The surface this binder covers is largely helical: one stretch rich in aromatic side chains, another that mixes leucines with charged residues, and the loop running between them. It belongs to an Abi-like protein from Flavobacteriaceae, and the sequence used here may be a single domain of it.

Target sequence: MGSKATTVEEQIQKLSRRGIVFENKEEELKAKEILTDIGYYRLGFYWNPFEIDKDHNFEKGTKFSDVVCLYYLDVDLKNVLNKALNRIEIELK

The binder is a nanobody of 115 residues that meets the target with its three CDR loops and part of its framework.

Starting sequence: QVQLQESGGGLVQPGGSLRLSCAASGSIGIINYMGWYRQPPGKQREWVATILNTGPIKYADSVKGRFAISRDNAKNTVYLQMNDLKPEDTAVYYCNALEGEEKSWGQGTQVTVSS

Modelled complex:
């Protein structure tokens, strides 16, 4: 029974079947690295907006890079806020 | 369970503007993101824009520079300012919201761009 965590290869196949495209093999290899580093569940929050129906299908042609872009926009905003807070803390000391 | 109600749709000439609103009710926590989607006549629903609770915004290429999404967290309301409207923008516009793992959709509001 498939009760164990899915492999990154299986995750790529699931995303592709649901409508995600990878522009070439290089981008697919990068996607495997990103899934390994970030995690399927965490990255799933950022592909969720691109799911257009109750069966979790993506709009046809949704690029994995758009999902990653949204993730890094969120991460970059948090990093900017952390730097600003650190500067305020240093200023007050 | 979040309930969503869109408003602001209508008939407008090409080049015109409309502002859509989507009010969320029944929220018991934090709405993680809200978004706008549209379904043109006879076509699949397509993504338009997303705003995350933390602030980041992403637009579909077809609307970038013409549409602006914004969110009033105090009212749990998202807006879509649509400028320079074109006939291909004709669609039923839907909003959605994610709270926890539960995604909710509105009933939709019709936007018709016709000369």
């Amino acid at each position: 029974m498939g009760s164990k965590a899915t492999t990154v290869e299986e995750q790529i196949q699931k995303l592709s079947r649901r409508g995600i495209v990878f522009e070439n093999k290089e981008e697919e290899l990068k996607a495997k690295e990103i899934l390994t580093d970030i995690g399927y569940y965490r990255l799933g929050f950022y592909w969720n907006p691109f799911e257009i129906d109750k069966d979790h299908n993506f709009e046809k042609g949704t690029k994995f890079s758009d999902v990653v872009c949204l993730y890094y926009l969120d991460v970059d905003l948090k990093n900017v806020l952390n730097k600003a807070l650190n500067r305020i803390e240093i200023e007050l000391k | 369970q979040v309930q969503l109600q869109e408003s602001g749709g209508g008939l407008v000439q090409p080049g015109g503007s409309l502002r859509l609103s989507c009010a969320a009710s029944g929220s018991i926590g934090i709405i993680n993101y809200m978004g706008w989607y549209r379904q043109p006549p006879g076509k699949q629903r397509e993504w338009v824009a997303t705003i995350l609770n933390t602030g980041p915004i992403k637009y579909a290429d077809s609307v970038k520079g013409r549409f602006a999404i914004s969110r009033d967290n105090a009212k749990n309301t998202v807006y879509l300012q649509m400028n320079d409207l074109k006939p291909e923008d004709t669609a039923v516009y839907y909003c959605n919201a994610l709270e926890g793992e539960e995604k909710s959709w509105g009933q939709g509001t019709q936007v018709t761009v016709s000369s």

Residues are numbered sequentially along each chain, not by an antibody scheme. All structures and binding changes described here are a computational model's predictions, not observations. Each trial makes one change to the parent sequence, meaning the best design so far.

## Trial 1: Y33N

Binder Y33, in CDR1, rests against target N48 and P49 and hydrogen-bonds to the side chain and backbone of N48. According to the structural model, Y33N sharply decreases binding to the target. The variant cannot be placed reliably, and the change is dropped. Asparagine can form hydrogen bonds, but it is probably too small to cover the surface the ring did.

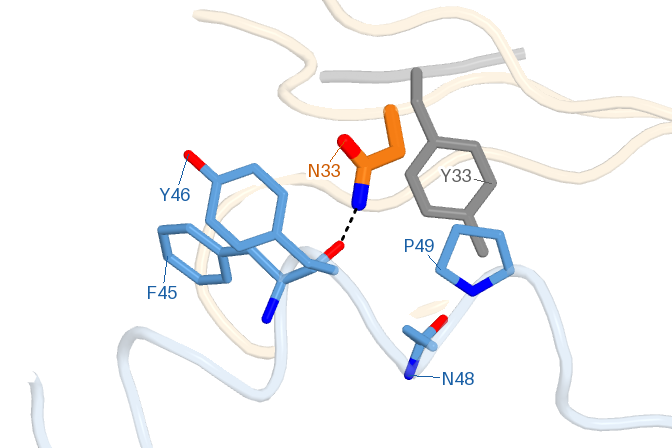
Y33N, with the old side chain in gray, the new one in orange, and target F45, Y46, N48 and P49 in blue. Here and below, any dashes link polar atoms that lie close in one sampled model; a bond that most other predictions lack is treated as absent in the text.

## Trial 2: L98P

In CDR3, binder L98 leans on target F45. The L98P variant's predicted binding is much weaker than that of the parent sequence. Proline makes no lasting contact, and the binder also loses Y37's packing on target P49 and hydrogen bonds from Y33 and K103 to target N48. Proline restricts the backbone and has no amide hydrogen, so it may distort the loop and shift its neighbors.

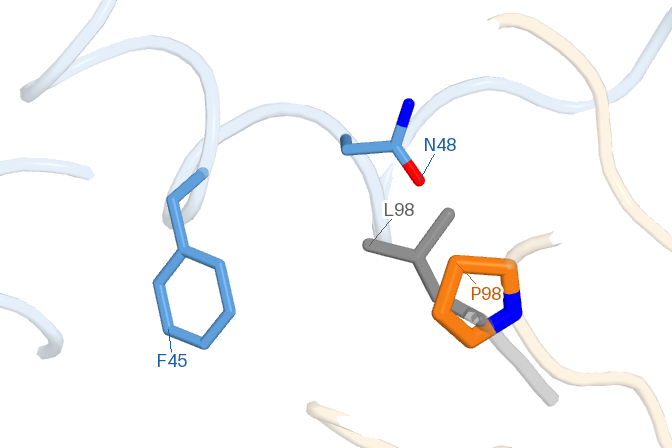
L98P beside target F45 and N48.

## Trial 3: L98N

The same binder leucine, which touches target F45, now becomes a polar residue of similar size. The model suggests that L98N leaves affinity about where it was. Asparagine only grazes target F45 and N48, and binder K103 loses its hydrogen bond to the N48 side chain. Close hydrophobic packing at position 98 therefore seems dispensable. The parent sequence keeps leucine.

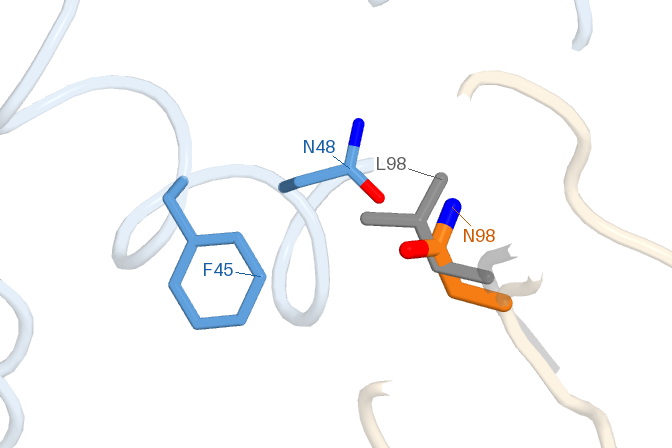
L98N with target F45 and N48.

## Trial 4: K58Y

Binder K58, in CDR2, lies along target D66, C69 and L70 and forms a salt bridge with D66. Relative to the parent sequence, K58Y is predicted to reduce binding greatly. No dependable complex emerges. Lysine offers a flexible hydrocarbon stem with a positive tip, and a rigid, neutral ring probably cannot serve both the nonpolar patch and the aspartate.

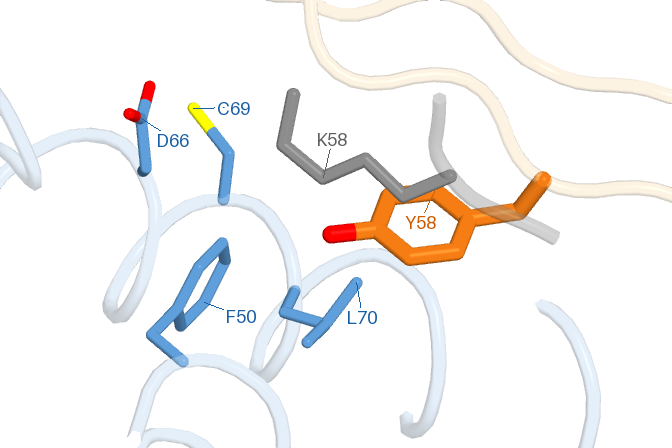
K58Y among target F50, D66, C69 and L70.

## Trial 5: L52Y

Binder L52, also in CDR2, nestles against target Y46, L70 and D74, spanning both helical stretches. According to the prediction, the L52Y variant binds far worse than the parent sequence. Its position on the target is uncertain, so new contacts cannot be read. Tyrosine may simply be too long for the space leucine occupies.

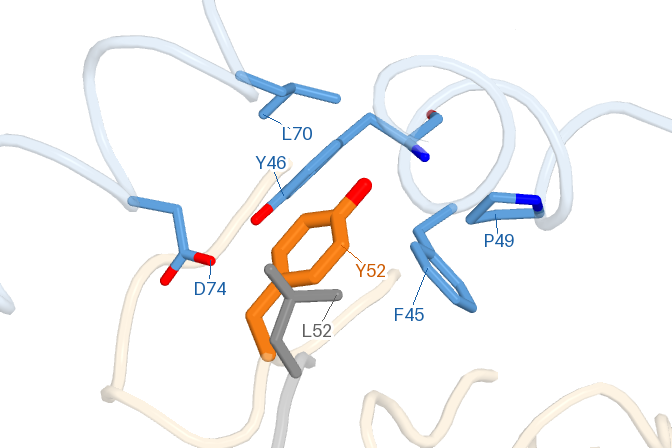
L52Y with target F45, Y46, P49, L70 and D74.

## Trial 6: Y33E

This change puts glutamate in place of the binder tyrosine that covers target N48 and P49. In the structural model, Y33E decreases binding by a wide margin, leaving no trustworthy arrangement of the two chains. A likely reason is that the flat ring is gone, and its charged replacement is costly to pull out of water against these uncharged residues.

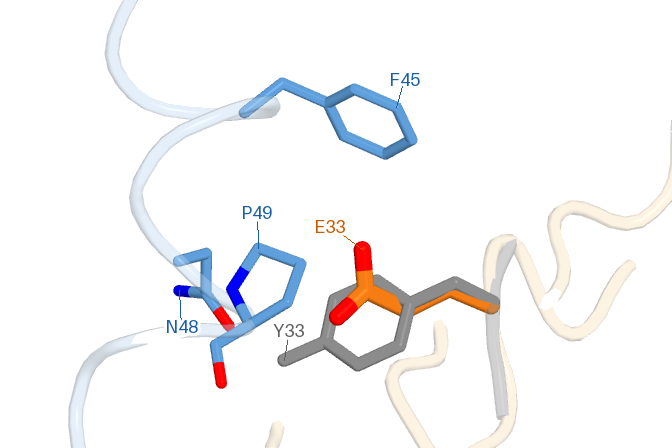
Y33E overlaid on the parent's pose, with target F45, N48 and P49.

## Trial 7: K58N

Asparagine replaces the binder lysine that pairs with target D66 and touches C69 and L70. Computed binding for K58N is much weaker than for the parent sequence, and the model cannot settle how the variant sits. A small neutral residue fares as poorly as a large one, suggesting that lysine's charge, reach or both matter.

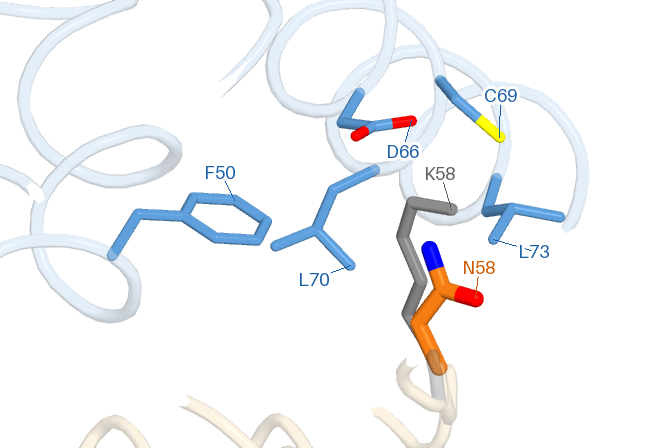
K58N overlaid on the parent's pose, with target F50, D66, C69, L70 and L73.

## Trial 8: Y33L

Here a nonpolar side chain takes over binder Y33's place against target N48 and P49. The model suggests that Y33L leaves affinity far lower than before, with no reliable binding geometry. Hydrophobic character alone is apparently not enough, perhaps because branched leucine lacks the reach and flat face of a ring.

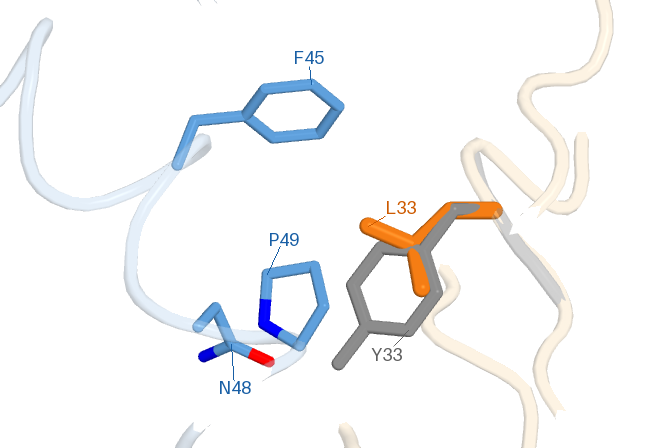
Y33L overlaid on the parent's pose, with target F45, N48 and P49.

## Trial 9: L98F

Binder L98, next to target F45, is enlarged to an aromatic residue. What L98F does to predicted binding is essentially nothing. The new ring contacts target F45 and N48, and binder Y33 now reaches F45 too. These added contacts bring no evident benefit, which fits a position fairly indifferent to side-chain size. The change is not kept.

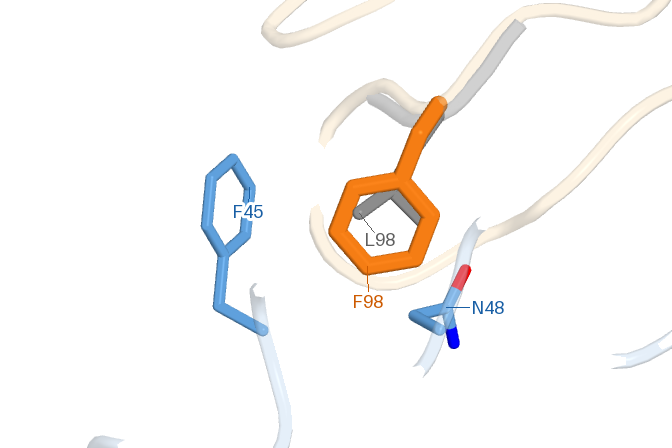
L98F next to target F45 and N48.

## Trial 10: L52I

The binder leucine lodged against target Y46, L70 and D74 is swapped for its isomer. According to the prediction, the L52I variant binds much worse than the parent sequence, and it finds no well-defined place on the target. Isoleucine has the same size but branches closer to the backbone, so this site probably selects for shape.

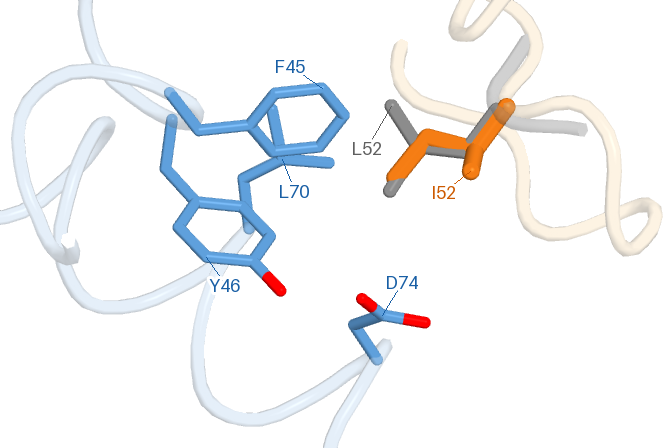
L52I overlaid on the parent's pose, with target F45, Y46, L70 and D74.

## Trial 11: Y33F

This change removes only the hydroxyl from binder Y33, which hydrogen-bonds to target N48 and lies against N48 and P49. According to the structural model, Y33F increases binding to the target. The hydrogen bonds disappear, while the ring keeps both packing partners and adds target F45.

The ring thus seems to be what asparagine, glutamate and leucine were missing. A partly buried hydroxyl must shed water, and its bonds to the target may not have repaid that cost. Y33F joins the parent sequence.

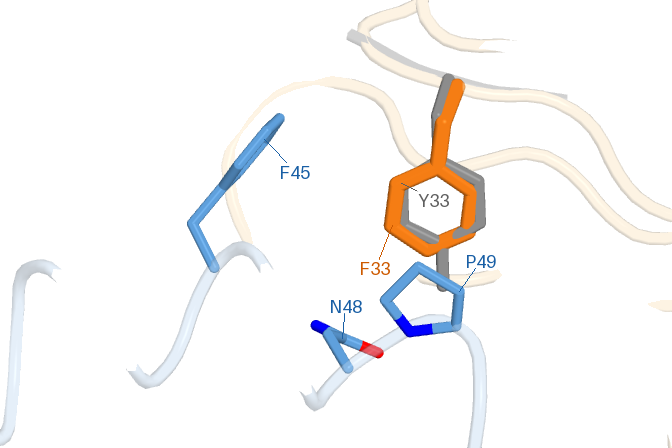
Y33F with target F45, N48 and P49.

## Trial 12: P56A

Binder P56, in CDR2, sits against target L73, D74 and L77. The P56A variant's predicted binding is stronger than that of the parent sequence. Alanine keeps L73 and D74 but gives up L77, while nearby binder T54 gains packing against target D74 and K78. Removing the proline ring may let the loop settle more comfortably on the helix. The parent sequence now carries Y33F and P56A.

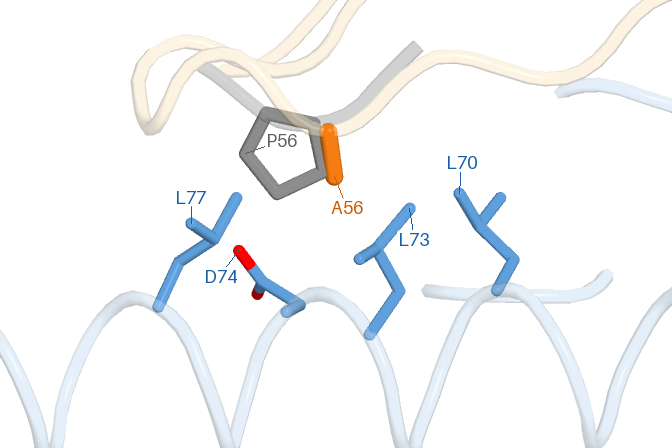
P56A with target L70, L73, D74 and L77.

## Trial 13: K103N

Binder K103, in CDR3, rests on target N48 and hydrogen-bonds to its side chain and to the backbones of N48 and E51. The model suggests that K103N leaves affinity far lower than before, and it offers no credible placement. Asparagine is probably too short to reach the backbone oxygens, and it lacks the positive charge that suits them.

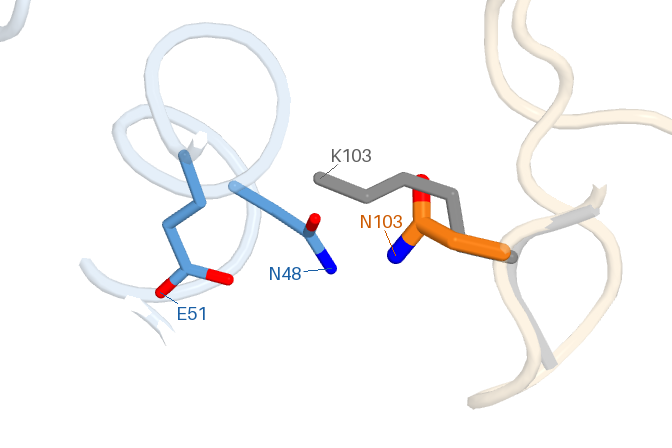
K103N overlaid on the parent's pose, with target N48 and E51.

## Trial 14: A56H

Binder A56 touches target L73 and D74 and has only a methyl group for a side chain. The predicted effect of A56H is to reduce binding severely relative to the parent sequence. The complex is too uncertain to assign contacts, but a bulky imidazole ring plausibly crowds the helix and pushes CDR2 away.

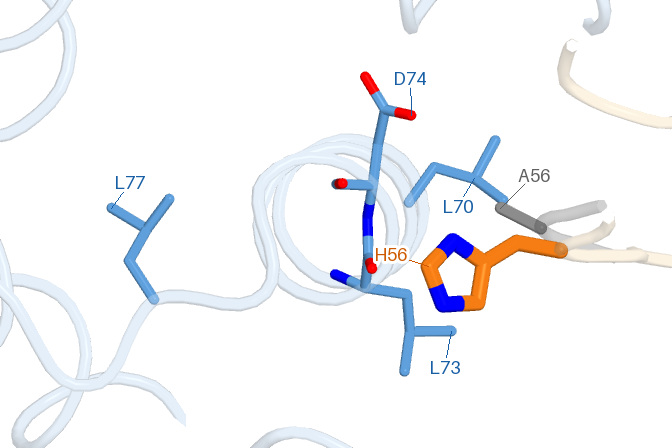
A56H beside target L70, L73, D74 and L77.

## Trial 15: K58Y

Tyrosine is tried again in place of binder K58, the partner of target D66, C69 and L70, now with F33 and A56 present. According to the prediction, this K58Y variant binds far worse than the parent sequence. Again no convincing complex forms, so the gains elsewhere apparently cannot cover for the lysine's salt bridge and packing.

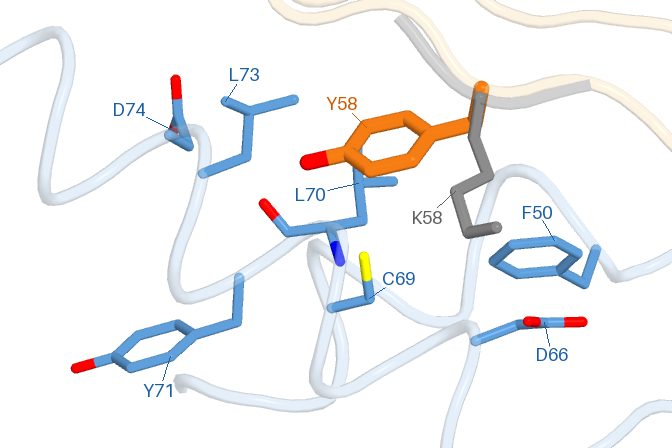
K58Y overlaid on the parent's pose, with target residues including F50, D66, C69 and L70.

## Trial 16: L52V

This change shortens the binder side chain that meets target Y46, L70 and D74. In the structural model, L52V strongly decreases binding. Valine loses Y46 and only brushes L70 and D74. Binder F33 trades target N48 for Y46, and binder L98 picks up N48. Valine appears too short to fill the site, and it shares isoleucine's early branch.

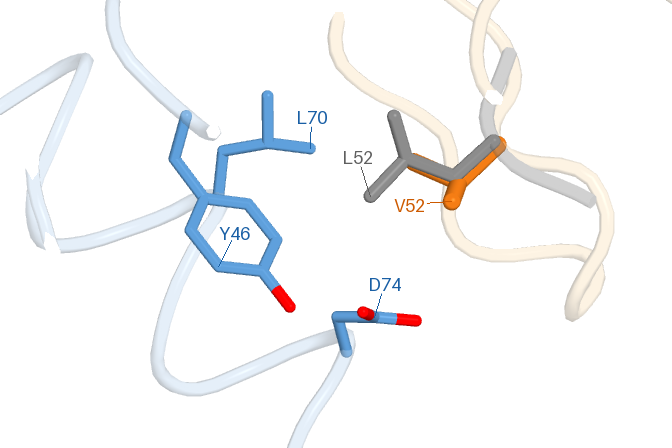
L52V with target Y46, L70 and D74.

## Trial 17: A56V

Binder A56, against target L73 and D74, grows by two methyl groups. Computed binding for A56V is on par with that of the parent sequence. Valine keeps both contacts and reaches target L77, and binder R45 gains a hydrogen bond to the backbone of target I52. However, binder T54 stops packing against target D74, so gains and losses may cancel. Alanine stays.

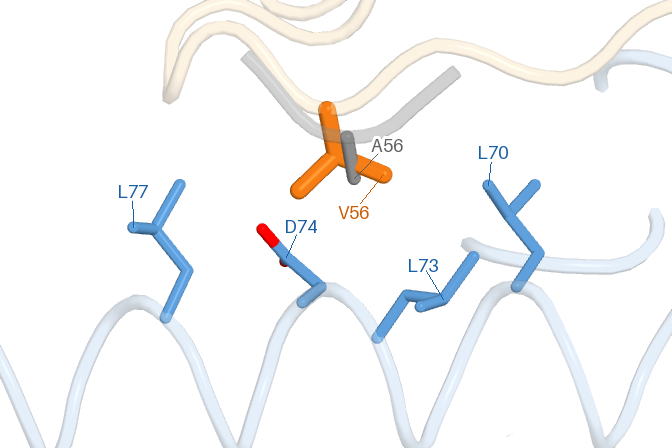
A56V with target L70, L73, D74 and L77.

## Trial 18: T54Y

Binder T54, in CDR2, hydrogen-bonds to target D74 and lies against D74 and K78. The model suggests that T54Y leaves affinity roughly unchanged. Tyrosine lets go of D74 and rests on target K78 and L81, where new packing may offset the lost hydrogen bond. The change is not carried forward.

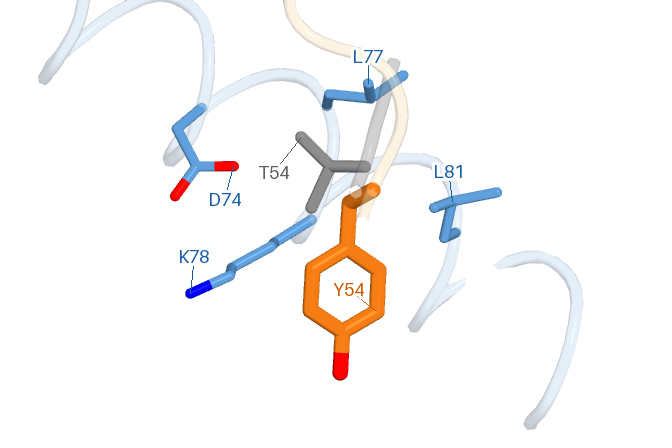
T54Y with target D74, L77, K78 and L81.

## Trial 19: A56T

Threonine brings a hydroxyl to the spot where binder A56 meets target L73 and D74. Relative to the parent sequence, A56T does essentially nothing to predicted binding. It keeps both contacts and adds a hydrogen bond to D74, while a salt bridge between binder D61 and target K63 is lost. This may be another even trade, and alanine is retained.

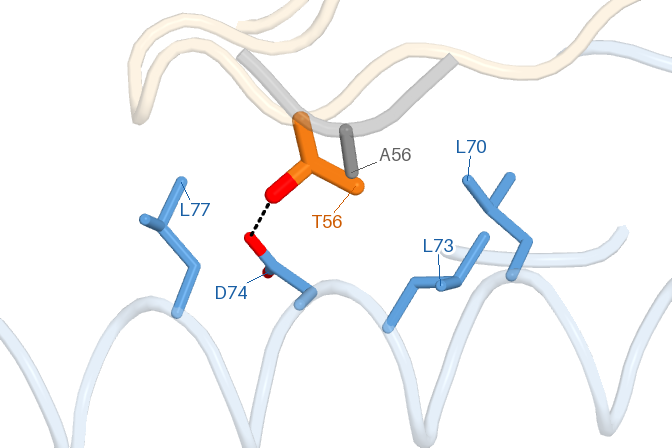
A56T beside target L70, L73, D74 and L77.

## The resulting design

The best design carries Y33F and P56A. It is predicted to bind far better than the starting sequence, and its interface is modelled with confidence.

Final sequence: QVQLQESGGGLVQPGGSLRLSCAASGSIGIINFMGWYRQPPGKQREWVATILNTGAIKYADSVKGRFAISRDNAKNTVYLQMNDLKPEDTAVYYCNALEGEEKSWGQGTQVTVSS

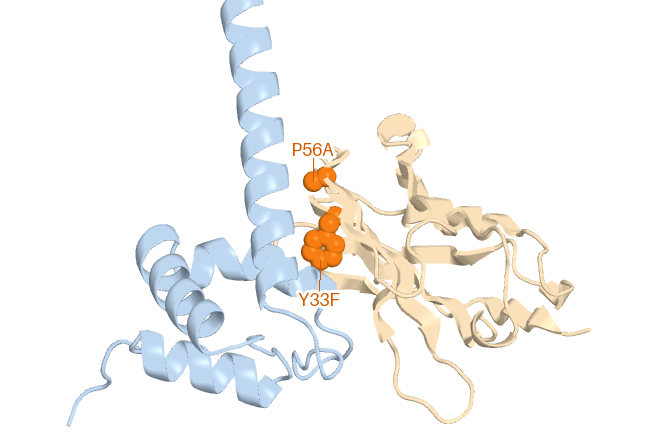
The whole final complex, with the target in pale blue, the binder in pale orange, and the side chains from Y33F and P56A as orange spheres.

## What this target wants from a binder

The predictions point to four binder positions as carrying the interface. At 33 they favor an aromatic ring over target F45, N48 and P49, with phenylalanine ahead of tyrosine. At 52 they favor leucine, fitted against target Y46, L70 and D74. At 58 and 103 they favor lysine, the first pairing with target D66 and the second reaching target N48 and E51, although only one alternative was tried at 103.

Binder position 56 suits a small residue against target L73 and D74, with alanine, valine and threonine about equal. Position 98 accepts leucine, asparagine or phenylalanine, and position 54 threonine or tyrosine. Binder framework residues Y37, W47 and W105 cover target P49, F50 and I52, but their importance is untested.

In the binder, the predictions argue against losing the ring at 33, resizing or rebranching the leucine at 52, replacing either lysine with a neutral residue, and placing histidine at 56 or proline at 98. Proline at 56 is a milder handicap. Overall they favor side chains that match the shape of this surface, and an extra contact or hydrogen bond does not by itself raise predicted affinity.